A nanobody against a CRS1/YhbY domain protein

The starting design was a 118-residue nanobody set against a CRS1/YhbY domain protein from Candidatus Kinetoplastibacterium. Binding was never measured, and all structures and outcomes described here were computed.

Target sequence: MYNTKNTETKNQKHNKLKITSHKLKPIVTISYKGFTLPVHKEIDVALKAHELIKIKINKKEKIEREEIINKICNDLNCTLIKSIGRIIVIYRENIE

Starting nanobody sequence: QVKLEESGGGLVQAGGSLRLSCAASGSVSRILIVGWFRQAPGKEREFVADIFIRDGRIYYADSVKGRFTIYRDNYKNTVYLQMNSLKPEDTAVYYCNAILRGTLEQYWGQGTQVTVSS

Computed backbone of the complex, before any changes:
Amino acid sequence: MYNTKNTETKNQKHNKLKITSHKLKPIVTISYKGFTLPVHKEIDVALKAHELIKIKINKKEKIEREEIINKICNDLNCTLIKSIGRIIVIYRENIE
Amino acid sequence: QVKLEESGGGLVQAGGSLRLSCAASGSVSRILIVGWFRQAPGKEREFVADIFIRDGRIYYADSVKGRFTIYRDNYKNTVYLQMNSLKPEDTAVYYCNAILRGTLEQYWGQGTQVTVSS
């Protein structure tokens, strides 16, 4: 799944704002140790159970956070819905 | 696609209660989140409460916590907002919102007016 920050339509931007308005609490925190195998499994389990989740990424550098975000979305086949500072919201439909 | 039909608004004295209903029809099995929002004249639409249909997560705005209760009737595809201890500050148009699984598209009801007199 790809980030499309530069080509958002009005409807996509509207949808992102509405989802951000709903309350979410972080379920997973990624420490300074990064996107380790245990973290990968934790996020996969959370996506299976909840589909739409909030994650906190404790990295100071934006570039490092973006790398982690890309790995999460590629490895777990999920979509980035919102990214503000150290907080992201990701989504993966449970088709089961 | 989903259609949302709100009901239960009206005029009530401060301290009173109202129950809002949001009945969903159409692709209701696709609903991920149902929420209530409100908009007072001259103000931005604000979050009131939501419920995540599949996992049961429920959240409230601080201003209504302890007074309002969101719940659903699994049989009727209806989400309710029980509003107790109403205050004039609760006066607003209340909107139901649904977010669907998949593309995360959103649907809104037409709104129902709640007016709380002192």

Residues are numbered sequentially along each chain, without an antibody numbering scheme. The nanobody's CDR2 lay against the target's His50, Glu51 and Leu52, while its framework covered the helical stretch around the target's Lys18 and His22. CDR3 reached from that helix to the target's Tyr91 and Glu93, and CDR1 touched His22, Leu52 and Glu93. Each variant was made from the best design so far and compared with it.

The first variant had valine in place of Gly102, a CDR3 residue whose backbone hydrogen-bonded to the target's Tyr91. Predicted affinity decreased sharply, and no reliable pose emerged. A branched side chain may have hindered the loop's close approach.

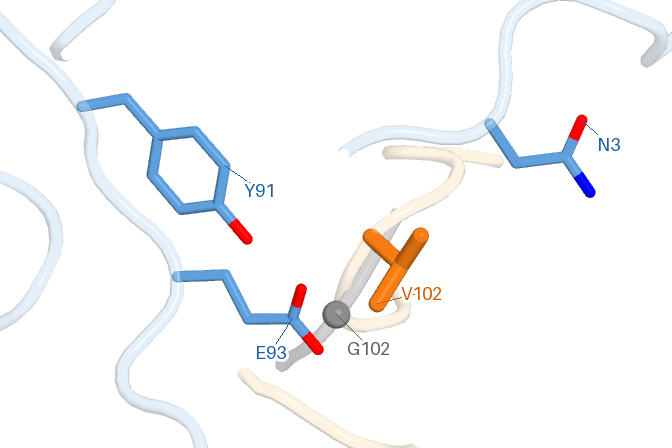
Valine in place of Gly102 near the target's Tyr91 and Glu93, with the old residue gray, the new orange and target residues blue. Each close-up shows one of several predicted models, with close polar atoms joined by dashes; some don't hold up in repeat predictions, and the text doesn't count them.

Two CDR2 swaps came next: serine in place of Arg54, which formed a salt bridge with the target's Glu51, and lysine in place of Arg57, which lay against the target's His50 and hydrogen-bonded to the backbone of His50 and Leu52. This variant was predicted to bind worse. Serine bonded to the backbone of the target's Ala49 and lysine still touched His50, but the salt bridge and Arg57's hydrogen bonds were gone. Either loss could have mattered.

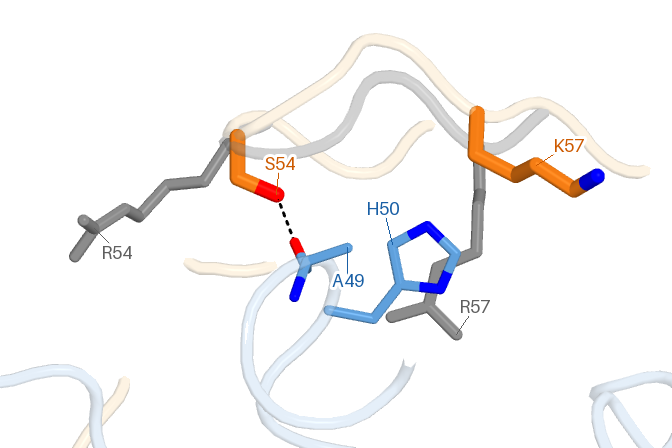
Serine in place of Arg54 and lysine in place of Arg57, with the target's Ala49 and His50.

In CDR3, leucine in place of Ile99 was paired with tyrosine in place of Arg101. The isoleucine had rested on the target's Ile19, while the arginine formed salt bridges with its Glu51 and Glu93 and bonded to the Asn94 backbone. Predicted affinity fell steeply. The pose was uncertain, and the two swaps' effects could not be separated.

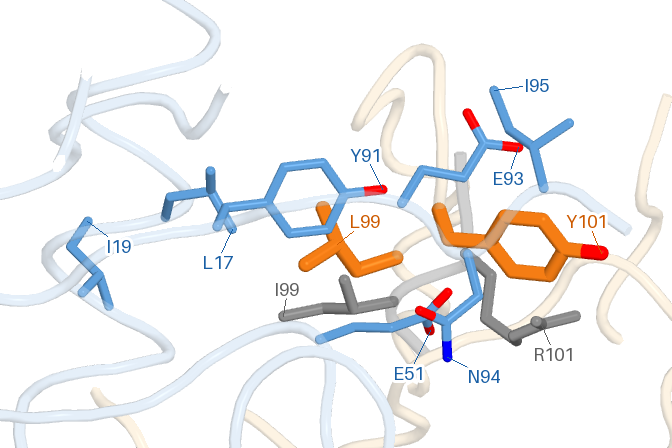
Leucine in place of Ile99 and tyrosine in place of Arg101, near the target's Ile19, Glu51 and Glu93.

Lysine in place of Arg57 was then tried alone, altering the residue bonded to the target's backbone at His50 and Leu52. The nanobody was predicted to bind worse. Lysine kept the His50 contact but lost the hydrogen bonds, and the pose shifted. Positive charge alone seemed insufficient, probably because arginine's broad guanidinium group can reach several backbone oxygens at once.

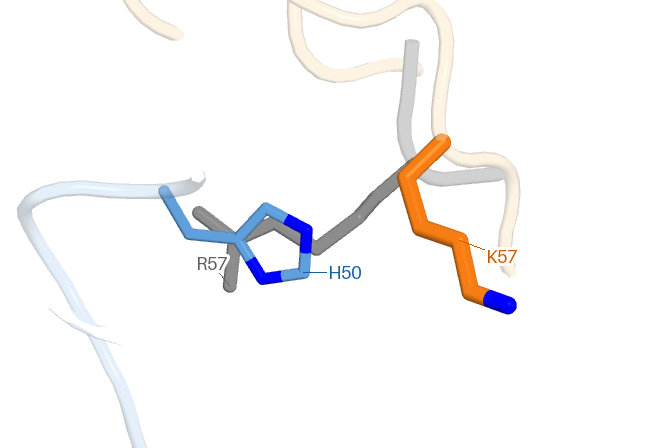
Lysine in place of Arg57, beside the target's His50.

Another variant put lysine in place of Gly102, the backbone partner of the target's Tyr91. Predicted affinity decreased. The hydrogen bond survived and lysine lay against the target's Glu93, but the nanobody moved, and its Asp50 lost hold of the target's His22. A flexible side chain could apparently fit here, at some cost to the rest of the interface.

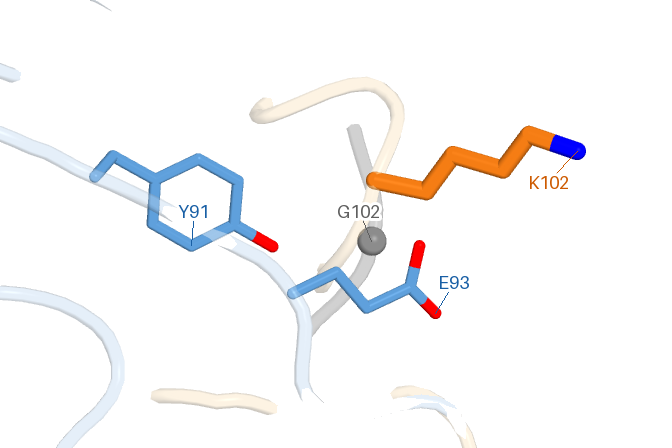
Lysine in place of Gly102, with the target's Tyr91 and Glu93.

Valine in place of Leu32, a CDR1 residue touching the target's Leu52, was combined with tyrosine in place of Arg101, the partner of its Glu51 and Glu93. The result was predicted to bind much worse and had no dependable pose. Both variants carrying Tyr101 had now fared poorly, though neither isolated it.

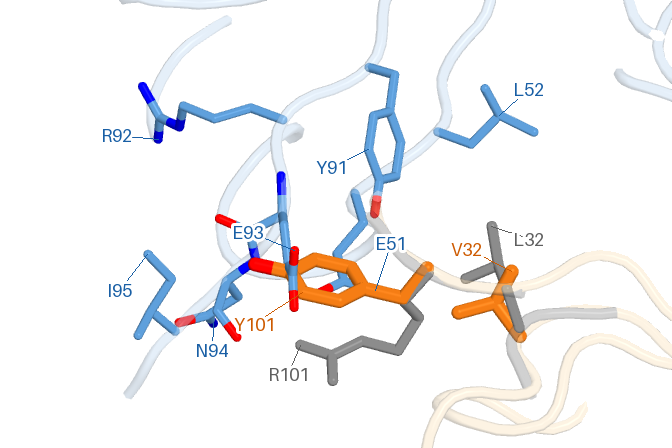
Valine in place of Leu32 and tyrosine in place of Arg101, near the target's Leu52, Glu51 and Glu93.

Phenylalanine in place of Tyr59 removed the hydroxyl from a CDR2 ring resting on the target's Lys23 and Lys25. Predicted affinity was essentially unchanged, and the starting design was kept. In a shifted pose, the ring met the target's Lys23 and Leu24, suggesting that the hydroxyl contributed little.

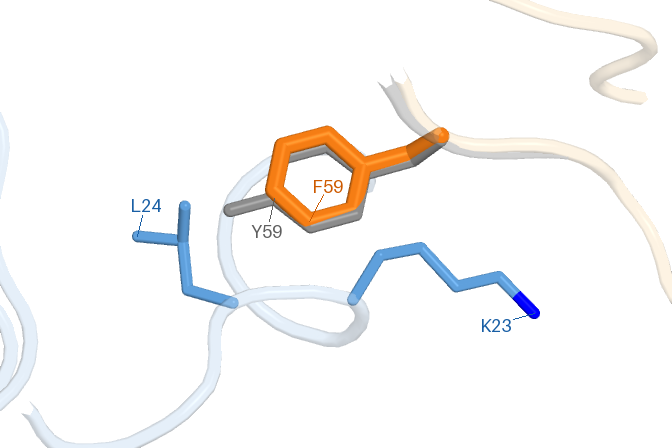
Phenylalanine in place of Tyr59, with the target's Lys23 and Leu24.

The next swap was glutamate in place of Gly102, again at the backbone contact with the target's Tyr91. A large decrease in predicted affinity followed, with no trustworthy pose. Besides adding bulk, glutamate may have been repelled by the target's nearby Glu93.

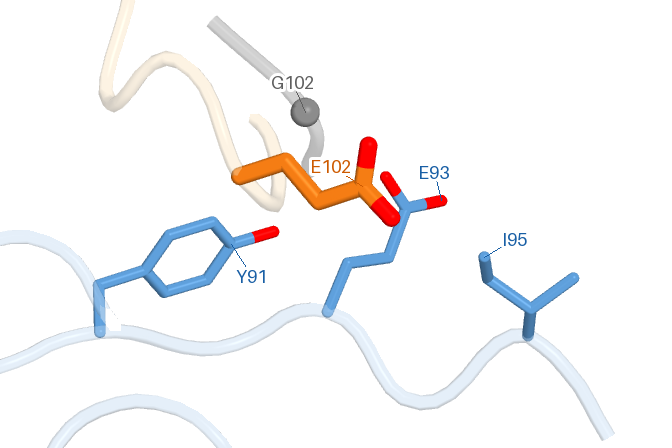
Glutamate in place of Gly102, near the target's Tyr91 and Glu93.

Asparagine was then put in place of both Arg101 and Gly102, which held the target's Glu51 and Glu93 and its Tyr91, respectively. This variant was predicted to bind far worse, and its placement was unresolved. Given the earlier swaps, losing the glycine might have been enough to explain this.

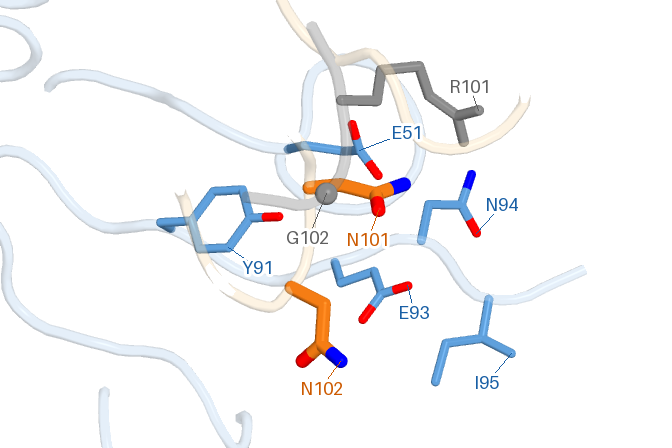
Asparagine in place of Arg101 and Gly102, near the target's Glu51, Tyr91 and Glu93.

Leucine in place of Tyr59, the ring on the target's Lys23 and Lys25, came together with glycine in place of Arg101, the partner of its Glu51 and Glu93. Predicted affinity increased, and this became the best design so far. The pose shifted, with leucine nestling against the target's Thr20, Lys23 and Leu24 while glycine only grazed Tyr91 and Glu93. The nanobody's Asp50 traded the target's His22 for Thr20, and its Leu32 reached the target's Tyr91. Smaller residues may have let it settle more favorably, although neither swap could be credited alone. Arg101's salt bridges were evidently dispensable in this combination.

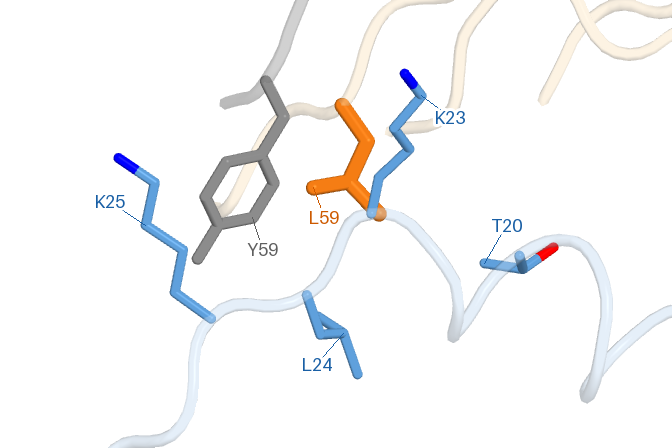
Leucine in place of Tyr59, with the target's Thr20, Lys23, Leu24 and Lys25.

On this new background, proline was tried in place of Gly102, still bonded through its backbone to the target's Tyr91. Predicted affinity dropped markedly. Proline barely reached Tyr91 and Glu93, and the hydrogen bond disappeared, plausibly because proline lacks an amide hydrogen and restricts the loop's shape.

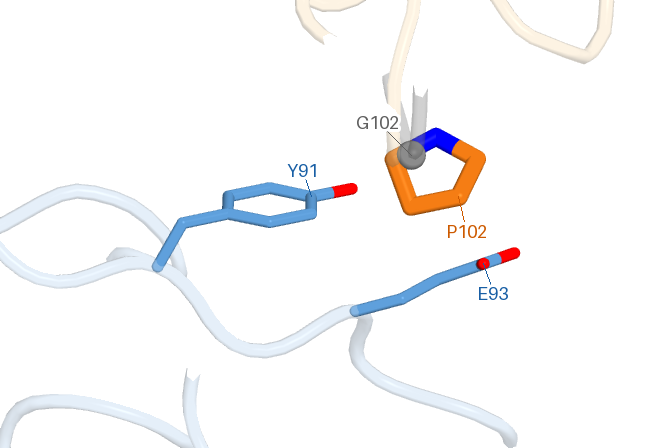
Proline in place of Gly102, with the target's Tyr91 and Glu93.

Tryptophan in place of Asp55 changed a CDR2 residue that hydrogen-bonded to the target's His50. The variant was predicted to bind much worse, with no credible pose. A large indole was probably a poor substitute for a small acceptor facing the histidine.

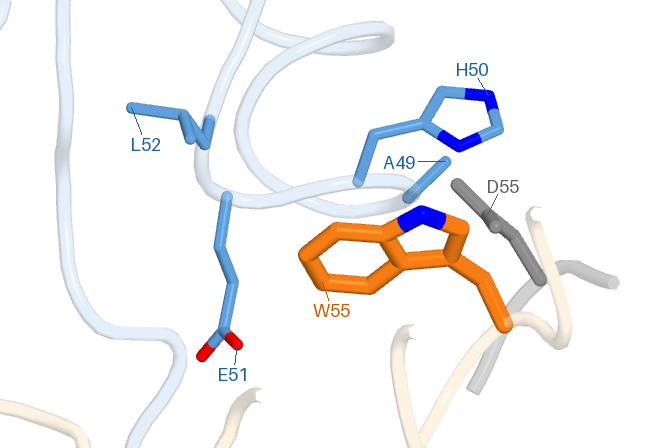
Tryptophan in place of Asp55, near the target's His50 and Glu51.

Next came tyrosine in place of Arg57, which still gripped the target's backbone at His50 and Leu52. Predicted affinity decreased greatly, leaving the pose in doubt. Like lysine, tyrosine presumably could not reproduce arginine's array of hydrogen bond donors.

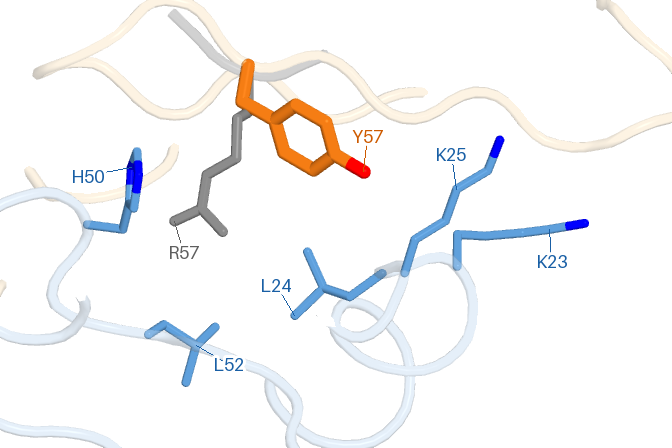
Tyrosine in place of Arg57, near the target's His50 and Leu52.

Glycine in place of Leu59 removed the side chain lying on the target's Thr20, Lys23 and Leu24. This nanobody was predicted to bind far worse. Only a faint contact with Lys23 remained at that position, although the nanobody's Arg57 now touched Leu24. The patch appeared to need nonpolar cover, which leucine and the aromatic rings had supplied.

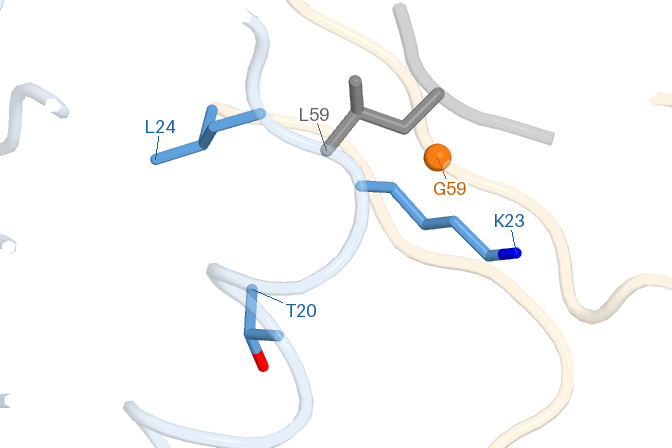
Glycine in place of Leu59, with the target's Thr20, Lys23 and Leu24.

Glutamate in place of Arg54 reversed a charge that paired with the target's Glu51; the arginine also lay against the target's Asn94 and bonded to its backbone. There was a large decrease in predicted affinity, and no reliable pose. Repulsion had probably replaced the salt bridge.

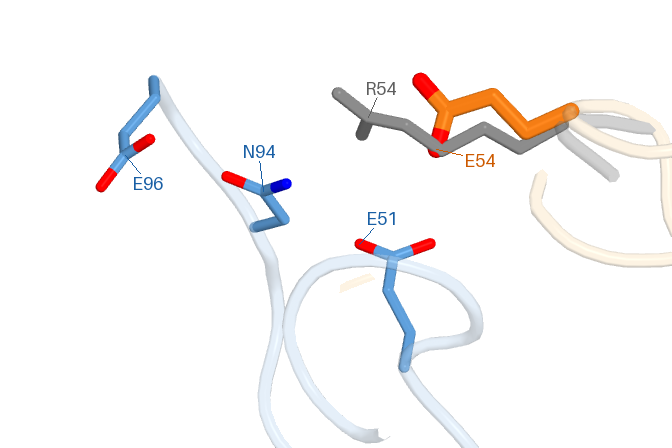
Glutamate in place of Arg54, near the target's Glu51, Asn94 and Glu96.

Glutamate in place of Arg54 was also combined with leucine in place of Gly102, altering the partners of the target's Glu51 and Tyr91 together. The pair was predicted to bind much worse, again without a convincing pose. The charge reversal had done as much alone, so little could be learned about the leucine.

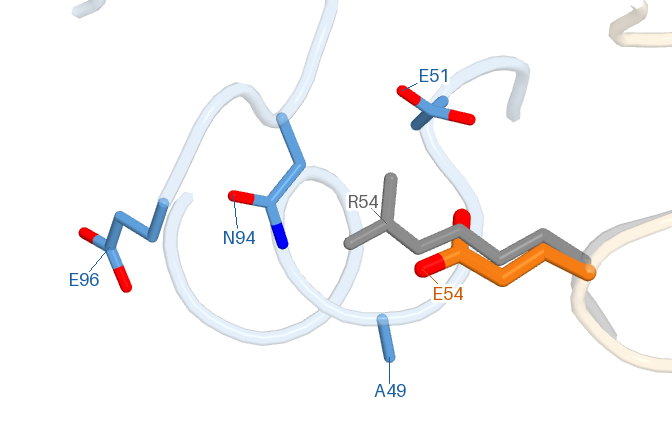
Glutamate in place of Arg54, with the target's Ala49, Glu51, Asn94 and Glu96.

Another variant had phenylalanine in place of Ile33, a CDR1 residue that brushed the target's Leu17, Thr20 and Leu52, and tyrosine in place of Leu59, which covered its Thr20, Lys23 and Leu24. Predicted affinity decreased steeply, and the pose was uncertain. The rings may have crowded the helix, but their individual effects were unknown.

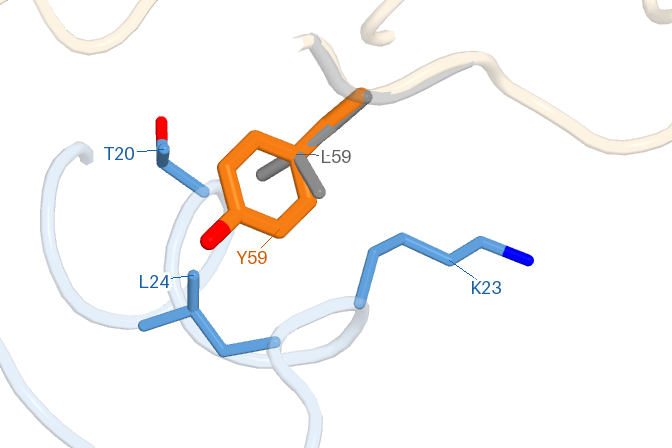
Tyrosine in place of Leu59, near the target's Thr20, Lys23 and Leu24.

Glutamate in place of Gln106 added a charge to a CDR3 residue that now touched the target's Lys16 and hydrogen-bonded to its Lys13 backbone. The variant was predicted to bind better and became the best design so far. Glutamate stayed against Lys16 and bonded to the backbone of the target's Asn15 and Lys16, although the nanobody's Leu59 slipped off Thr20 and Leu24. A carboxylate likely suited the backbone amides and positive charge of this lysine-rich stretch.

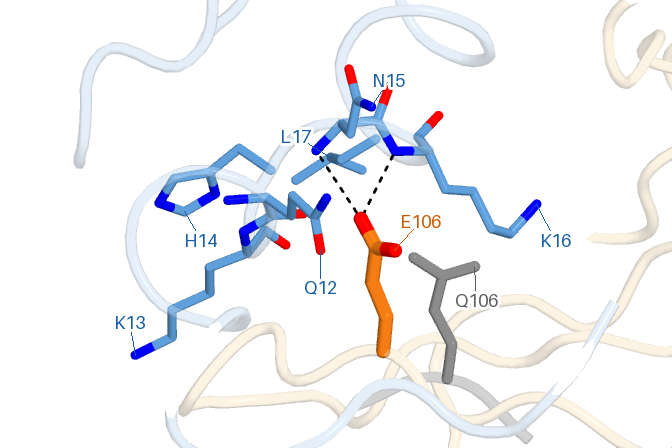
Glutamate in place of Gln106, with the target's Lys13, Asn15 and Lys16.

Glutamine in place of Asn97 lengthened a CDR3 side chain that touched and hydrogen-bonded to the target's Lys16. Predicted affinity decreased sharply. Glutamine kept the contact but lost the hydrogen bond, and the salt bridge from the nanobody's Asp50 to Lys16 also vanished. The extra methylene seemingly upset a closely fitted arrangement around the lysine.

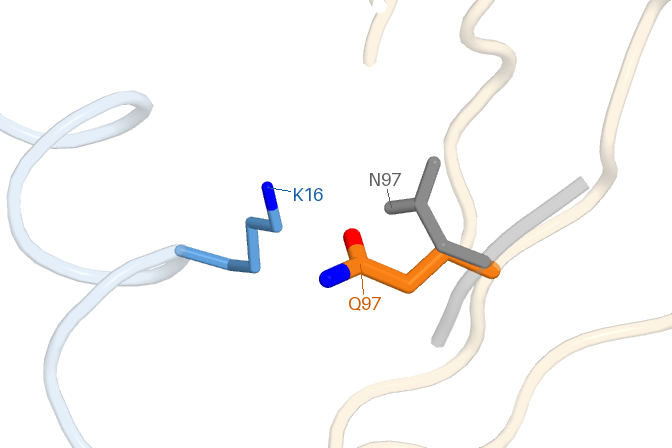
Glutamine in place of Asn97, beside the target's Lys16.

The best design overall carried leucine in place of Tyr59, glycine in place of Arg101 and glutamate in place of Gln106. It was predicted to bind far better than the starting design, and its interface was modelled with confidence.

Final nanobody sequence: QVKLEESGGGLVQAGGSLRLSCAASGSVSRILIVGWFRQAPGKEREFVADIFIRDGRILYADSVKGRFTIYRDNYKNTVYLQMNSLKPEDTAVYYCNAILGGTLEEYWGQGTQVTVSS

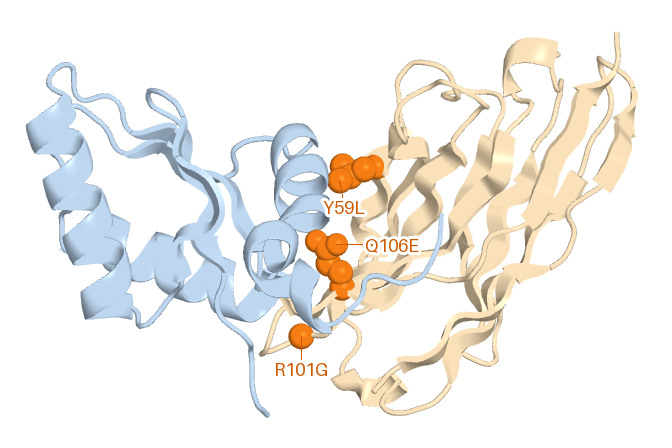
The final complex, with the target pale blue, the nanobody pale orange and side chains that differ from the start as orange spheres.

The predictions favored a binder that surrounded the target's Lys16 with acidic and polar groups: Asp50, Asn97 and Glu106. At the target's His50, Glu51 and Leu52, they favored the binder's Arg54 for the salt bridge, Asp55 for the histidine and Arg57 for the backbone. Along the target's Thr20, Lys23 and Leu24, they called for a nonpolar side chain at binder position 59, best seen as leucine together with Gly101. At the target's Tyr91, they preferred the bare backbone of the binder's Gly102. The changes to avoid were a side chain at binder position 102, an acid at 54, tryptophan at 55, lysine or tyrosine at 57, glycine at 59 and the longer glutamine at 97.